Our target was a bacterial YcfA family protein: MSKWTATKAKYVLAALLQIGWNIKRQSGSHRILSRSNWPDYVFAFHDNEEIGPRMLARIAKHTGLRPEDL

Our starting binder was this antibody Fv: VH: QVQLVQSGAEVKKPGASVKVSCKASGYTSGIYFNHWVRQAPGQGLEWMGTIPPYSDSINYAQKFQGRVSMTRDTSTSTVYMELSSLRYEDTAVYYCARFVYRRVIIGGRLTYTEKSYWGQGTLVTVSS VL: QSVLTQPASVSGSPGQSITISCTGTSSDVDLIDSLSWYQQHPGKAPKLMIYEATNRASGVSSRFSGSKSGNTASLTISGLQAEDEADYYCFSNPNPLTGVFGGGTKLTVL

The site centred on a target helix carrying K10, Y11, A14, L17 and Q18. Around it lay T5 to K8, W21 to I23, the polar loop residues D47, N48 and E50, and the terminal L70. I'll mark antibody residues VH or VL, numbered sequentially along each chain; unmarked residues belong to the target. Nobody measured binding here: every structure and effect came from prediction.

## Trial 1

We began with VH Y101P/E114D. The tyrosine had rested against Y11 and A14, while the glutamate had paired with K10 and hydrogen-bonded to Y11. Computed binding fell sharply, and the complex could not be modelled reliably. Proline may have distorted CDR-H3, or the shorter acid may have fallen short of its partners.

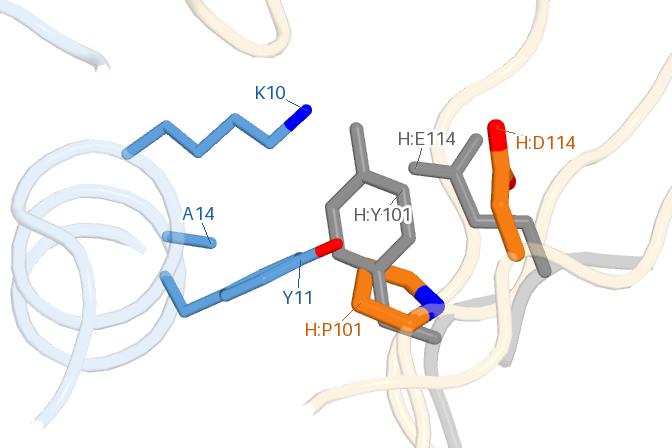
VH Y101P/E114D near K10, Y11 and A14, with old side chains gray, new ones orange and target residues blue. Dashes in these pictures mark polar contacts in a single prediction; the description keeps to bonds found in a majority of the models.

## Trial 2

VH R109F/L110Y replaced an arginine salt-bridged to E50 and a leucine touching T5, T7 and L70. The result was a large predicted loss. With no trustworthy placement of the antibody, we can only suspect the lost charge or the bulky rings.

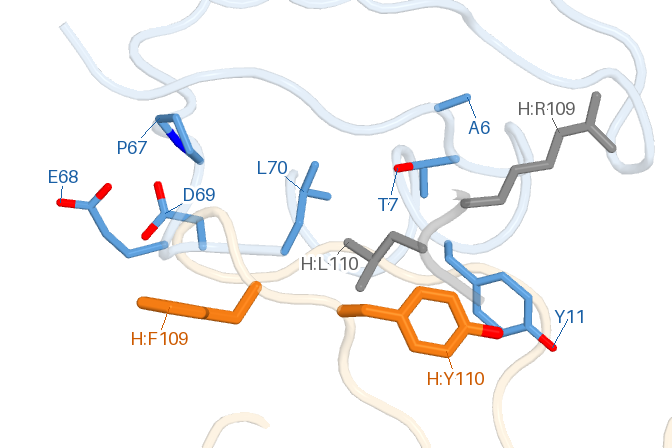
VH R109F/L110Y, laid onto the earlier design's pose, near A6, T7, Y11 and L70.

## Trial 3

VH L110I/VL P96L changed that same leucine, along with a proline lying against A14. Computed binding went up substantially, and this became the best design so far. The isoleucine kept T5 and T7, let go of L70 and formed a backbone-to-backbone hydrogen bond with A6. VL L96 settled against K10 and Y11. Beta branching may have favored an extended backbone, while leucine offered more nonpolar reach, but either mutation could have driven the gain.

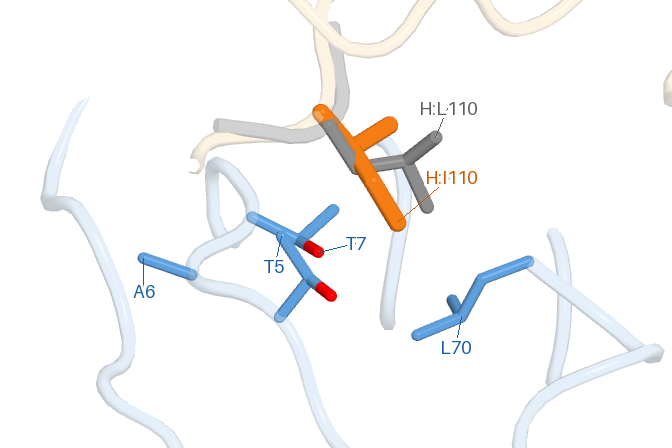
VH L110I beside T5, A6, T7 and L70.

## Trial 4

With both carried forward, next came VH Y112F/VL S34D. The tyrosine had contacted Y11 and L70, and the serine had hydrogen-bonded to K10. Computed binding went down. Yet phenylalanine kept the same partners, and aspartate made a salt bridge to K10, so the contacts did not explain the loss.

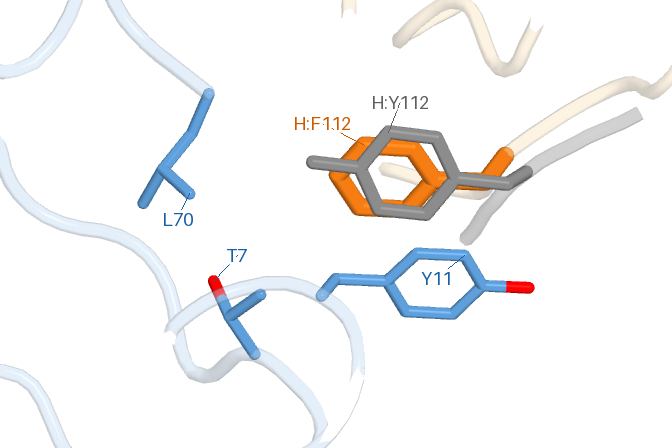
VH Y112F with T7, Y11 and L70.

## Trial 5

VH I110T/Y112L altered the isoleucine running along T5 to T7 and the tyrosine against Y11 and L70. This gave a predicted loss. Threonine touched only T5, leucine only Y11, and the VH R109 salt bridge to E50 disappeared. Perhaps removing the ring loosened the whole loop, though the pairing left the cause uncertain.

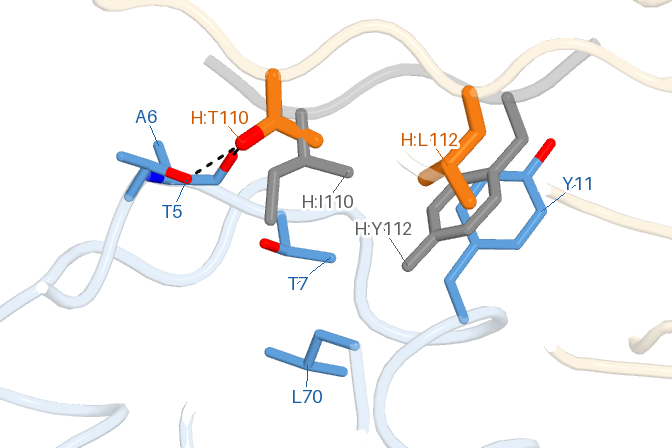
VH I110T/Y112L near T5, A6, T7, Y11 and L70.

## Trial 6

What about VH S57T/Y101Q? The serine had touched I23 and bonded to its backbone, and the tyrosine had leaned on Y11. Computed binding dropped steeply, leaving no dependable pose. Both trials that replaced VH Y101 had now ended this way, hinting that its ring mattered, although neither changed it alone.

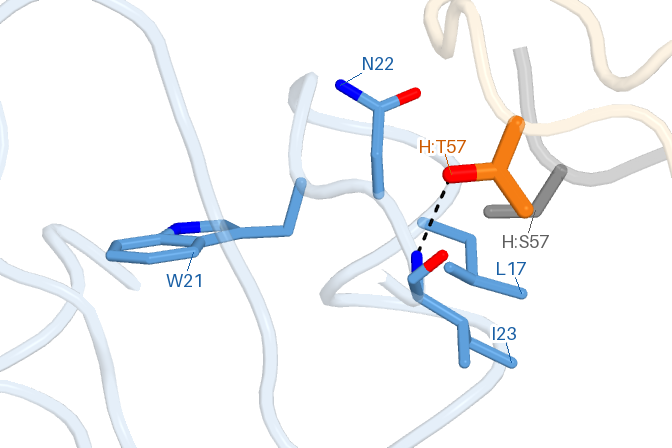
VH S57T beside L17, W21, N22 and I23.

## Trial 7

In VH S55Y/R109N, the serine had nestled against L17, hydrogen-bonding to N22 and the W21 backbone. The arginine had touched A6 and paired with E50. The predicted loss was large. Tyrosine only grazed N22, asparagine found no stable partner, and neighboring VH D56 lost its backbone bond to N22. The ring probably could not fit where serine's small hydroxyl had.

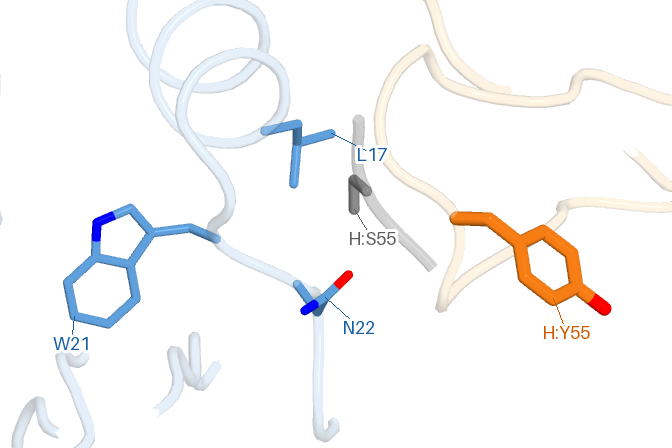
VH S55Y with L17, W21 and N22.

## Trial 8

VH P53G/Y112S exchanged a proline that skimmed Q18 and the tyrosine spanning Y11 and L70. Computed binding went far down. Glycine still skimmed Q18, but serine made no lasting contact, and CDR-H3 lost its bonds to A6 and E50. The ring may have braced that loop, and glycine may also have made CDR-H2 too flexible.

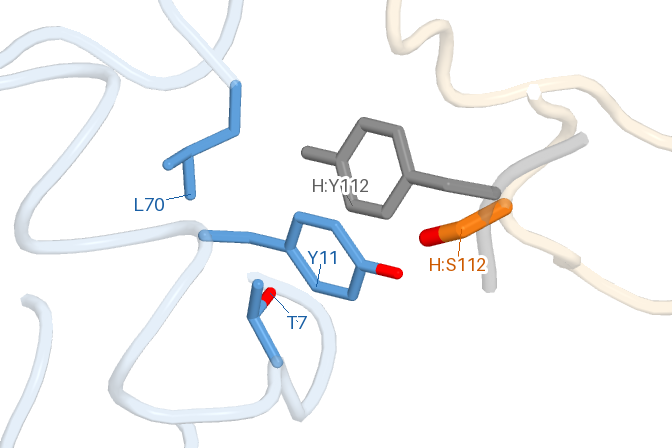
VH Y112S near T7, Y11 and L70.

## Trial 9

VH S55G/R109T returned to the serine bonded to W21 and N22 and the arginine paired with E50. A predicted loss followed. Glycine hardly reached N22 and threonine held nothing steadily, although VH S57 picked up a bond to N22. Smallness alone seemed insufficient at VH 55, since glycine has no hydroxyl, but the missing arginine could also have contributed.

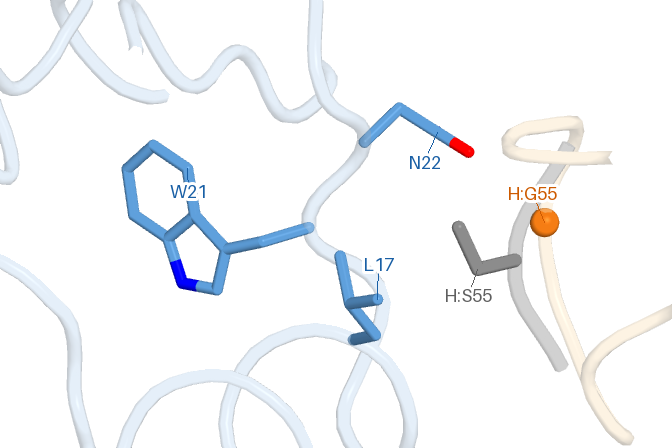
VH S55G beside L17, W21 and N22.

## Trial 10

Next was VH Y112I/VL S34F, replacing the tyrosine on Y11 and L70 and the serine bonded to K10. Computed binding fell a long way. Phenylalanine spread across K8, K10, Y11, D47 and N48, while isoleucine reached only Y11 and VH I110 slipped off A6 and T7. New contacts need not be favorable: this nonpolar ring probably sat poorly among so many charged groups.

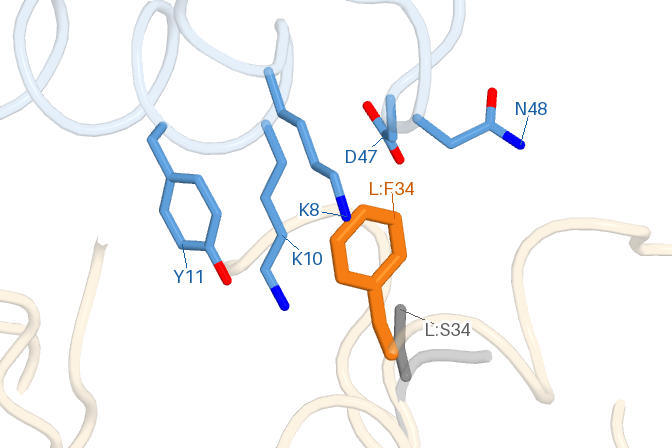
VL S34F among K8, K10, Y11, D47 and N48.

## Trial 11

VH Y32D/Y112K put charges in place of two tyrosines, the first bonded through its backbone to Q18, the second touching Y11 and L70. It brought a heavy predicted loss. Aspartate had no consistent contact, VH G30 also lost its bond to Q18, and lysine kept only Y11. CDR-H1 may have shifted, and a flexible, charged chain was probably a poor substitute for a broad ring.

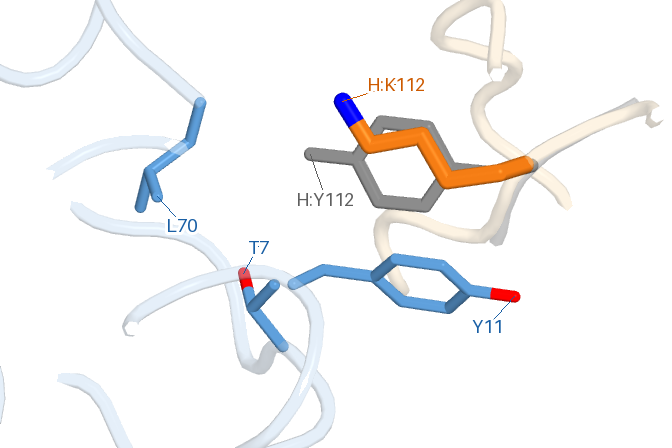
VH Y112K with T7, Y11 and L70.

## Trial 12

VH S55N/VL L97I changed two residues that touched L17, the serine also bonding to W21 and N22. Down went computed binding, by a wide margin. Asparagine made no steady contact, isoleucine merely brushed L17 and I23, and nearby backbone bonds to Q18 and N22 vanished. This corner apparently depended on exact shape, since preserving polar and nonpolar character was not enough.

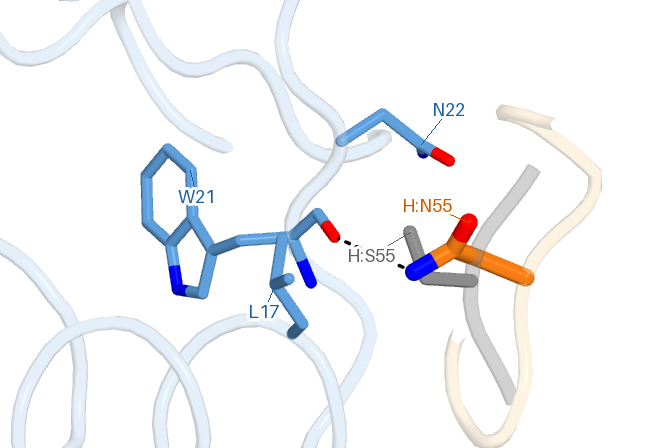
VH S55N near L17, W21 and N22.

## Trial 13

Then came VH Y32F/VL E52D. The tyrosine's backbone had bonded to Q18, and the glutamate had paired with K10. Computed binding declined. Aspartate kept the salt bridge and added a hydrogen bond to Y11, while phenylalanine scarcely met Q18. The lost backbone bond or the acid's shorter reach might have outweighed that addition.

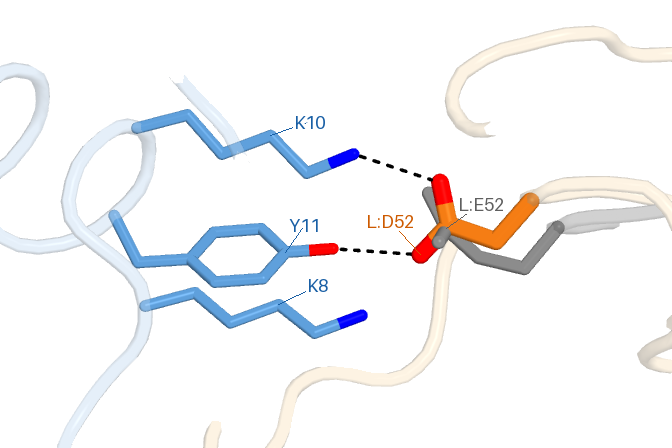
VL E52D beside K8, K10 and Y11.

## Trial 14

VH I110T/VL N95S replaced the isoleucine along T5 to T7 and an asparagine in faint contact with R31 and D47. This was a predicted gain, and both mutations entered the best design so far. Threonine kept the A6 backbone bond and hydrogen-bonded to T5 and T7. Serine stayed peripheral, and VL E52 gained a salt bridge to K8.

Threonine plausibly suited its hydroxyl-bearing neighbors while preserving beta branching. Remember that it lacked these bonds in trial 5, which suggests it needed VH Y112 in place, though a contribution from VL N95S could not be excluded.

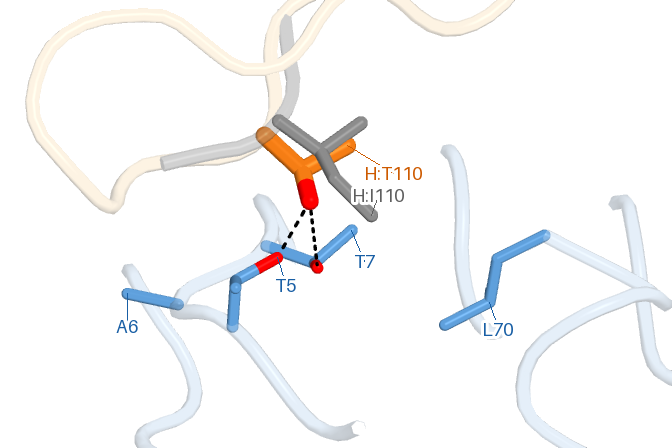
VH I110T with T5, A6, T7 and L70.

## Trial 15

On that background, VH D56L/Y112H changed the aspartate whose backbone bonded to N22 and the tyrosine against Y11 and L70. Computed binding went down. Leucine retained the backbone bond and also pressed against N22. Histidine kept Y11 but traded packing against L70 for a hydrogen bond to its backbone. That may have been a poor trade, or losing the aspartate may have mattered.

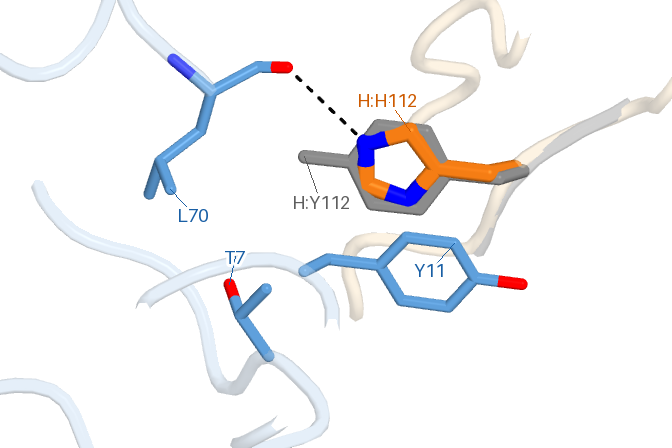
VH Y112H near T7, Y11 and L70.

## What the predictions favored

The overall best came from trial 14. It carried VH L110T/VL N95S/VL P96L, with a confidently modelled interface and a large predicted gain over the start: VH: QVQLVQSGAEVKKPGASVKVSCKASGYTSGIYFNHWVRQAPGQGLEWMGTIPPYSDSINYAQKFQGRVSMTRDTSTSTVYMELSSLRYEDTAVYYCARFVYRRVIIGGRTTYTEKSYWGQGTLVTVSS VL: QSVLTQPASVSGSPGQSITISCTGTSSDVDLIDSLSWYQQHPGKAPKLMIYEATNRASGVSSRFSGSKSGNTASLTISGLQAEDEADYYCFSNPSLLTGVFGGGTKLTVL

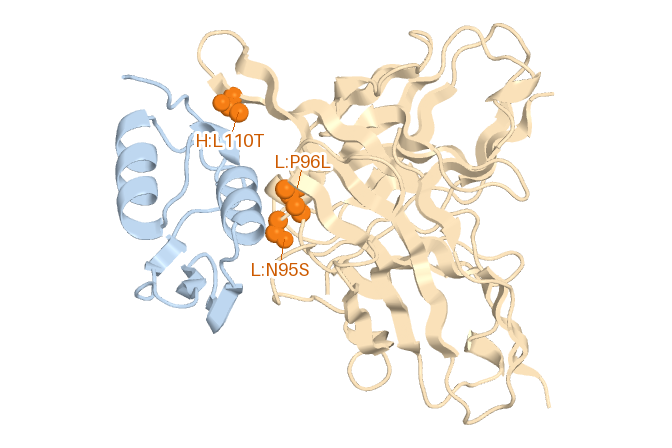
The whole final complex, with the target pale blue, the binder pale orange and side chains that differ from the start as orange spheres.

So what did this target want? Mutations always came in pairs, so take these preferences as inferences. Around Y11, the predictions favored broad packing from tyrosines at VH 101 and 112 and leucine at VL 96, with VH Y112 also reaching L70. Along T5 to T7, they favored a beta-branched residue at VH 110, with hydrogen-bonding threonine in the best design. Beside W21 and N22, they favored a small hydroxyl at VH 55, with VH F33 and VL L97 covering L17 and the CDR-H1 backbone holding Q18. The charged patches were met by glutamate at VL 52 for K8 and K10, serine at VL 34 for K10, and arginine at VH 109 near E50.

As for what to avoid, computed binding fell in every trial that replaced VH S55, VH Y101, VH R109 or VH Y112, and in those that loosened the backbone hold on Q18. It fell steeply whenever an aromatic ring arrived at VH 55, VH 109, VH 110 or VL 34.